A binder for this site on a Terrabacteria nitroreductase faced a mixed chemical problem: acidic side chains, which are costly to remove from water, lay among aromatic rings and exposed backbone groups. A ranked series of nanobody variants sampled this surface. All structures and binding effects described here were computed, not measured.

The target sequence was: MQEEVQHLAGEDFCYLTTTGRRSGKAHTIEIWFALNDTTLYLLSGGRDRADWVKNIHQQPAVQVRLGPTTYMGRARILARGTEDELARQIVFAKYAARSTDDLTEWSRASLAVAIDLLNEVK

The starting nanobody sequence was: EVQLVESGGGVVQPGGSLRLSCAASGFTLSNLQMYWYRQAAGIERELIASISSRGYPYYVDSVKGRFTISRDNSENTMYLQMNSLRAEDTGLYYCAKRFDKPPEIDLNDESAFYWGQGTLVTVSS

The two are predicted to dock like this:
Amino acid sequence: MQEEVQHLAGEDFCYLTTTGRRSGKAHTIEIWFALNDTTLYLLSGGRDRADWVKNIHQQPAVQVRLGPTTYMGRARILARGTEDELARQIVFAKYAARSTDDLTEWSRASLAVAIDLLNEVK
Amino acid sequence: EVQLVESGGGVVQPGGSLRLSCAASGFTLSNLQMYWYRQAAGIERELIASISSRGYPYYVDSVKGRFTISRDNSENTMYLQMNSLRAEDTGLYYCAKRFDKPPEIDLNDESAFYWGQGTLVTVSS
């Protein structure tokens, strides 16, 4: 799993599917990500106001598509600490070279979320 | 200026095939995420296929196994090969390029994309 996932680290987007907290229905967004081993890190500029963050707060089981492969995942909203700092650093590093905007404040102010990738969805 | 021009639509019988083209100008489509959408009468545009920056295709369930997305970087053109066409595939087909900057988008938000004019596909006997 780790070698297959690392091969996909260069993709611009992943596709996060969460369970709608009101509807119970799947919601999929296209979102920036960075990988460390088999953990995806995401940043939410809307923090806990974003629908996908509210959804994972209620139901942390998610699906993530990377390239051709969909994985089961478990989301964790990160508290201040080492993993939170890592998430901000690696997302910033990946996208700073790809954007004409200054991402410094966005990366510092956003809410960091980790997704532990589990098994491939068959 | 970003421009997208779809072509290759037409009238075809069920079970038939068509190949759509999307010619891009004002940007280079290689190594970019690109999309095909379709719009049936009375419905919002729906994503049907995309191709990732690294060339991985994605298809919605209703077209998987029948449609193939590809691109030709030397022609700056993306394609959609449509086989085993059904009446439900009738609609206006659009290629799309997302705006580069948002960290996240809803794929149903039409304001997040540059669009072509569309090419009409009609599947009828």

Residues were numbered sequentially along each chain, not by an antibody convention. Every replacement was made in the binder, and each step began from the best design so far.

The first step, Ser53→Arg/Arg98→Tyr, changed a CDR2 serine that grazed target Gly10, Glu11 and Asp12, and a CDR3 arginine that lay against target Phe13 and formed a salt bridge with Glu30. Modeling suggested a large loss of affinity. No reliable bound arrangement emerged, so the lost charge pair was only one possible cause.

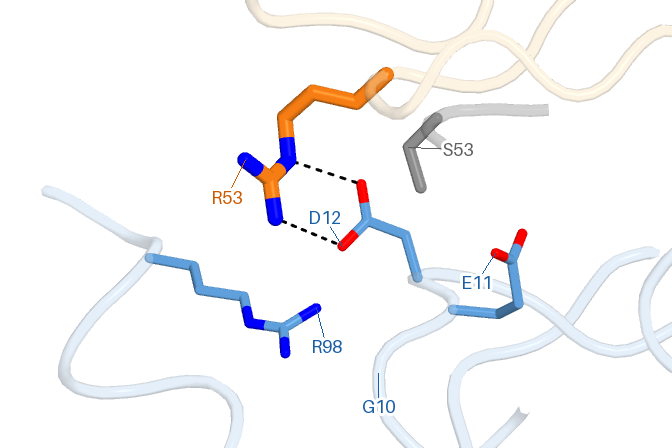
Ser53→Arg near target Gly10, Glu11 and Asp12, with the old side chain gray, the new one orange and target residues blue. Only one of the repeated predictions is pictured each time, with dashes for its possible hydrogen bonds; the text counts only contacts that most of the models share.

In Tyr58→Phe/Pro103→Arg, the CDR2 tyrosine had rested on target Arg65, while the CDR3 proline had touched target Trp32 and Trp106 and shared a backbone hydrogen bond with Trp32. Predicted binding favored the variant, which became the best design so far. Both new residues preserved those contacts, and Arg103 added a salt bridge to target Asp101, a plausible but unisolated source of the gain.

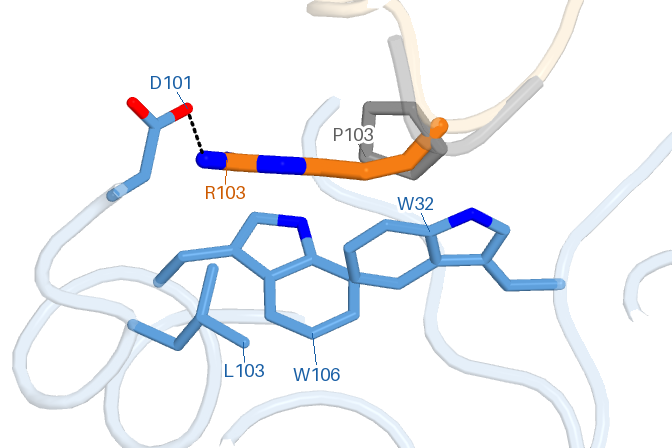
Pro103→Arg beside target Trp32, Asp101 and Trp106.

Arg54→Tyr/Ile105→Arg replaced a CDR2 arginine lying on target Gly10 and Glu11, and a CDR3 isoleucine that met target Glu30 through packing and a backbone hydrogen bond. Binding was expected to be greatly reduced. Tyr54 kept the old contacts, but Arg105 formed a salt bridge with target Glu30 while binder Arg98 lost both Glu30 and Phe13. The new arginine may have displaced the established one, at a cost that added contacts elsewhere could not repay.

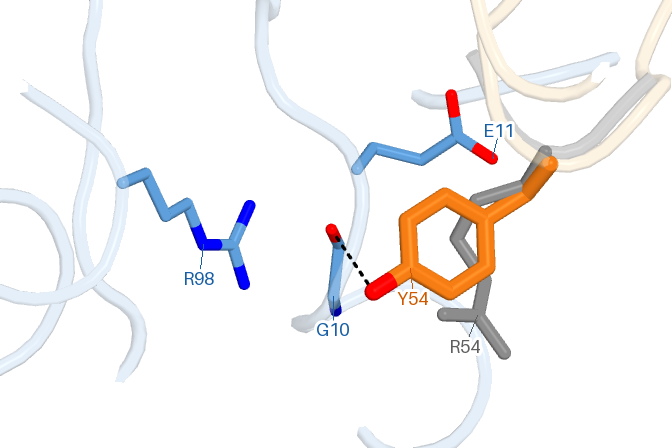
Arg54→Tyr beside target Gly10 and Glu11.

Before Ser53→Pro/Asp106→Ser, the serine hydrogen-bonded to target Asp12, and the CDR3 aspartate brushed target His27 and Thr28. The modelled variant appeared a much weaker binder. Pro53 scarcely reached Asp12, and Ser106 remained peripheral. Proline cannot donate a hydrogen bond and restricts the backbone, either of which might have hurt CDR2.

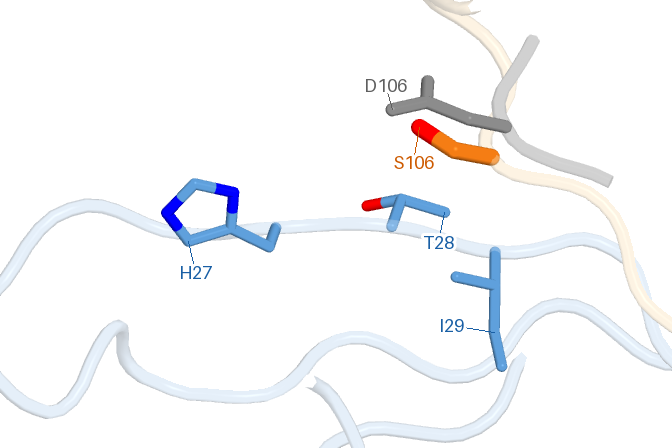
Asp106→Ser near target His27, Thr28 and Ile29.

Arg54→Asn/Tyr56→Phe/Arg98→Ala changed the two original arginines already described and a CDR2 tyrosine that hydrogen-bonded to target His7 and nestled among Leu8, Glu11, Gly67 and Pro68. Modeling indicated that affinity fell sharply. Asn54 bonded to target Glu11 and Phe56 kept the ring packing without the hydrogen bond, but Ala98 made no lasting contact and the binder shifted. This again suggested an anchoring role for binder Arg98.

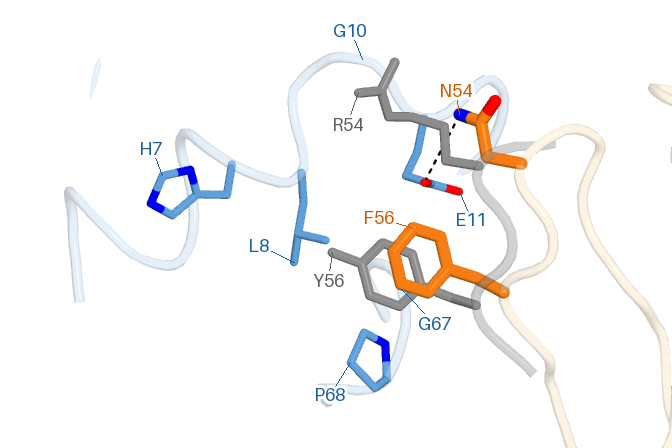
Tyr56→Phe and Arg54→Asn among target His7, Leu8, Gly10, Glu11, Gly67 and Pro68.

Gln33→Val/Phe58→Glu replaced a CDR1 glutamine, which touched target Phe13 and hydrogen-bonded to Tyr15, and the ring on target Arg65. The computed comparison strongly favored the best design so far. The variant could not be placed with confidence, so contacts offered no explanation, although an extra carboxylate may have been unwelcome near so acidic a site.

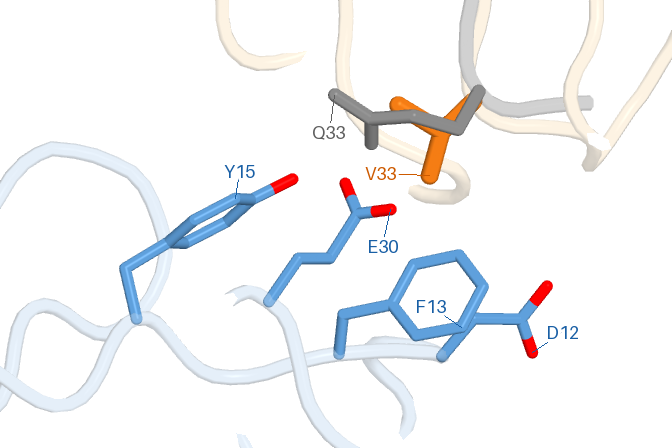
Gln33→Val near target Asp12, Phe13, Tyr15 and Glu30.

The next step, Arg54→Ser/Pro102→Leu, exchanged the arginine on target Gly10 and Glu11 and a CDR3 proline with no persistent partner. Predicted binding was enhanced, and both replacements were carried forward. Ser54 hydrogen-bonded to target Glu11, Leu102 skimmed target Trp32, and binder Lys101 settled against target Asp101. A short donor may have suited Glu11, or removing proline may have let CDR3 adjust.

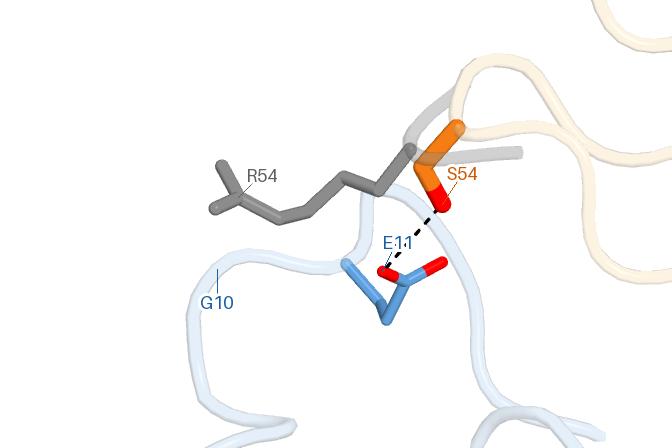
Arg54→Ser beside target Gly10 and Glu11.

Tyr56→Thr/Leu107→Phe altered the ring seated among target Leu8, Glu11, Gly67 and Pro68, and a CDR3 leucine pressed against target Tyr15 and Glu30. In the model, this variant seemed a far weaker binder. It had no dependable bound structure, though threonine would presumably cover less surface and phenylalanine might crowd the leucine's space.

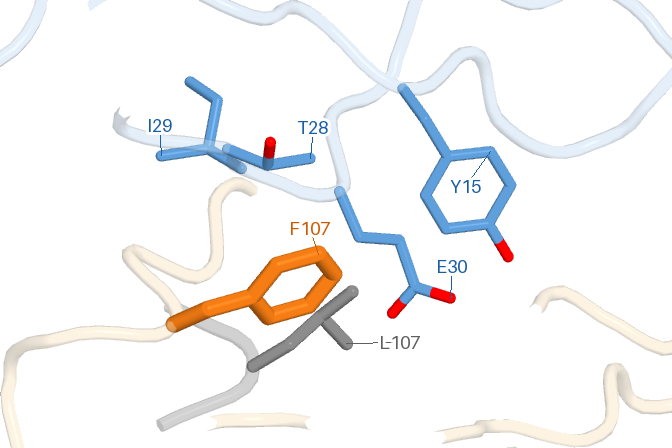
Leu107→Phe near target Tyr15, Thr28, Ile29 and Glu30.

Phe58→Tyr/Lys101→Gly restored the hydroxyl to the ring on target Arg65 and removed a CDR3 lysine salt-bridged to target Asp101. Modeling suggested that the binder retained about the same affinity, and the variant was not adopted. Tyr58 still lay on Arg65, while Gly101 hardly touched Asp101. The lysine's salt bridge was apparently worth little, as is common where water competes for the charges.

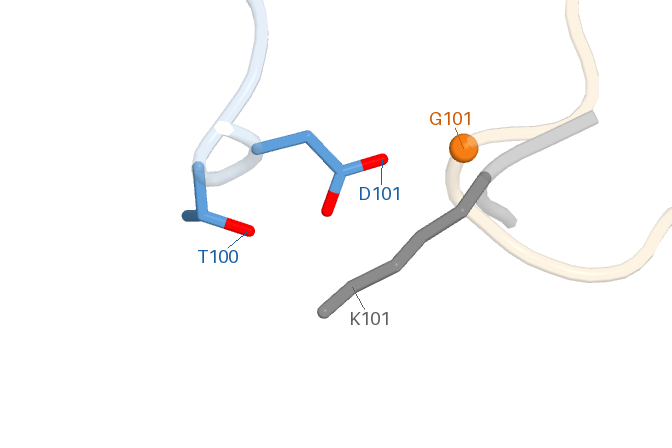
Lys101→Gly near target Thr100 and Asp101.

Lys101→Gly/Arg103→Pro removed both side chains that paired with target Asp101, the arginine also lying on target Trp32 and Trp106. The predicted advantage went to the variant, which became the best design so far. Pro103 kept the tryptophan packing and the backbone bond, and Gly101 grazed Trp32. Pairing with Asp101 was thus dispensable in the model. Because position 103 had changed in opposite directions in favorable steps, its preference probably depended on its neighbors, now Gly101 and Leu102.

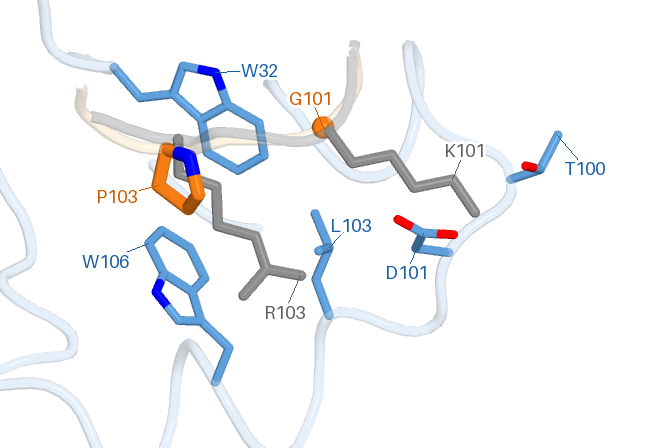
Arg103→Pro and Lys101→Gly near target Trp32, Asp101 and Trp106.

Tyr35→His/Ser54→Asn/Ile105→His changed the serine bonded to target Glu11, along with the CDR1 tyrosine and CDR3 isoleucine that each packed against and hydrogen-bonded to target Glu30. Computed binding was greatly reduced. Asn54 still bonded to Glu11, and both histidines kept hydrogen bonds to Glu30 but lost the packing. This glutamate therefore seemed to need close cover as well as polar partners.

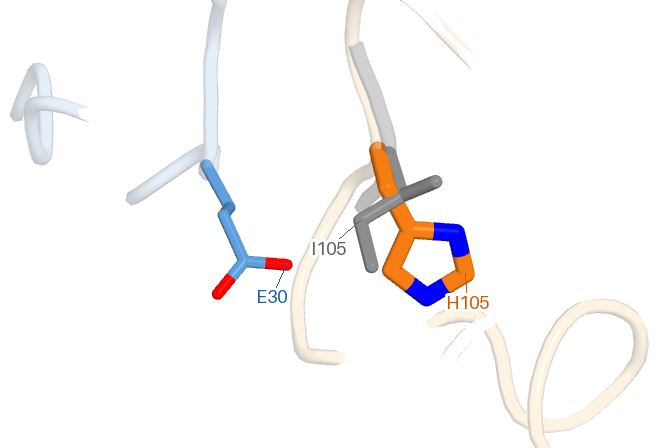
Ile105→His beside target Glu30.

In Leu102→Asn/Leu107→Ile, the first leucine had only skimmed target Trp32, whereas the second rested on target Tyr15 and Glu30. The modelled variant appeared a weaker binder. Asn102 made a backbone hydrogen bond to Trp32, but Ile107 left Tyr15 and scarcely met Glu30. Branching closer to the backbone probably fitted position 107 less well.

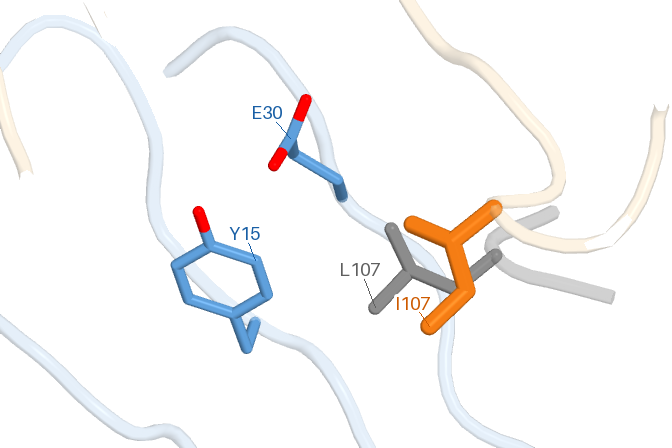
Leu107→Ile near target Tyr15 and Glu30.

Gln33→Thr/Ser53→Asn/Phe58→Tyr replaced the glutamine at target Phe13 and Tyr15, the serine bonded to target Asp12, and the ring on target Arg65. Modeling suggested a gain in affinity, and all three replacements were kept. Thr33 held Phe13 but gave up the bond to Tyr15, and Tyr58 stayed on Arg65. Asn53 hydrogen-bonded to the backbone of target Gly10 and Asp12 and lay against Glu11 and Asp12, a closer fit that may have contributed.

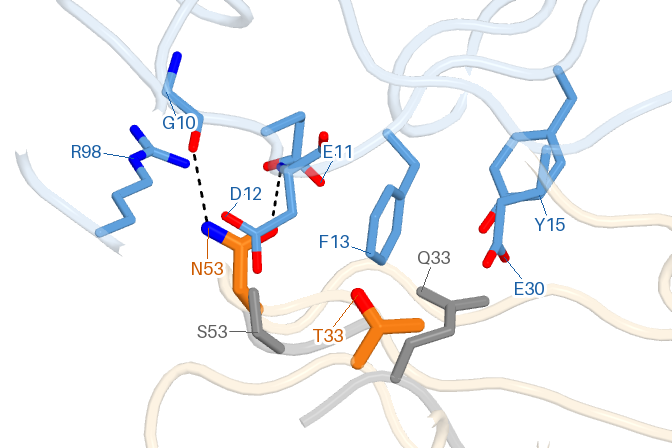
Ser53→Asn and Gln33→Thr near target Gly10, Glu11, Asp12, Phe13 and Tyr15.

Thr33→Phe/Gly101→Met enlarged the threonine on target Phe13 and the glycine that brushed target Trp32 and Asp101. Predicted binding favored the best design so far by a wide margin. Phe33 reached target Asp12, Phe13 and Tyr15, while Met101 reached target Asp12, Phe13, Trp32 and Arg98. These added contacts did not explain the loss, though bulky groups converging on Asp12 might have caused crowding or stripped water from its charge.

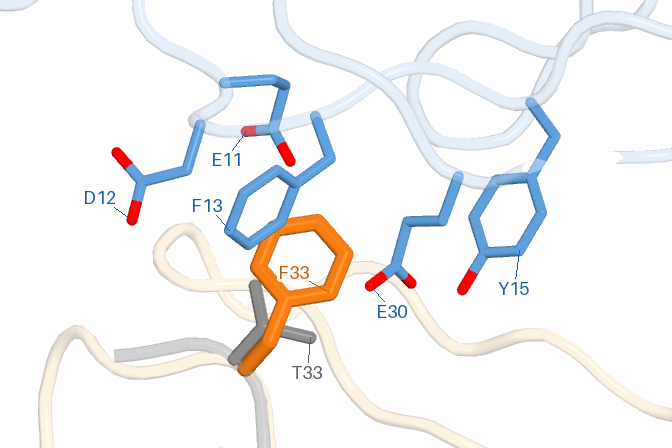
Thr33→Phe near target Asp12, Phe13 and Tyr15.

Ser54→Gly/Tyr58→Phe trimmed the serine bonded to target Glu11 and the tyrosine on target Arg65. Binding was predicted to be roughly maintained, and neither replacement was kept. Gly54 bonded to Glu11 through its backbone and Phe58 still lay on Arg65, suggesting that neither hydroxyl was essential.

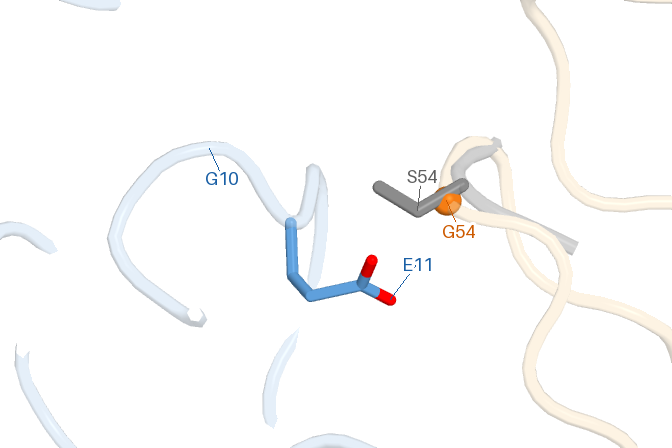
Ser54→Gly beside target Gly10 and Glu11.

The best design overall differed from the start by Gln33→Thr/Ser53→Asn/Arg54→Ser/Lys101→Gly/Pro102→Leu. It was predicted to bind far better than the start, through a confidently modelled interface. Its sequence was: EVQLVESGGGVVQPGGSLRLSCAASGFTLSNLTMYWYRQAAGIERELIASISNSGYPYYVDSVKGRFTISRDNSENTMYLQMNSLRAEDTGLYYCAKRFDGLPEIDLNDESAFYWGQGTLVTVSS

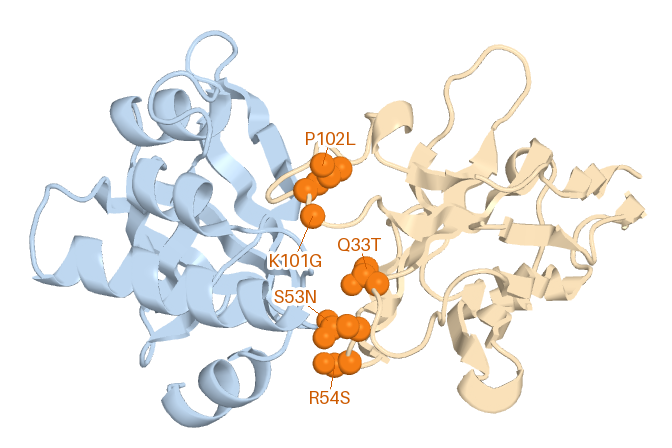
The whole final complex, with the target pale blue, the binder pale orange and side chains that differ from the start as orange spheres.

Taken together, the predictions favored a binder that enclosed target Glu30, with Arg98 supplying the countercharge and Tyr35, Ile105 and Leu107 the packing. Backbone bonds from binder positions 102, 103 and 105 held CDR3 along target Trp32 and Glu30, with Pro103 against the tryptophans. In CDR2, they favored compact polar residues at 53 and 54 facing target Gly10 to Asp12, tyrosine at 56 near target Leu8 and Pro68, and either tyrosine or phenylalanine at 58 on target Arg65. Threonine at binder position 33 sufficed for target Phe13.

Because replacements came in groups, the individual warnings remained inferences. The predictions disfavored variants that removed binder Arg98 or set a rival arginine at 105, thinned the packing around target Glu30, put proline or arginine at 53, removed the ring at 56 or 58, or added bulk at 33 and 101 together.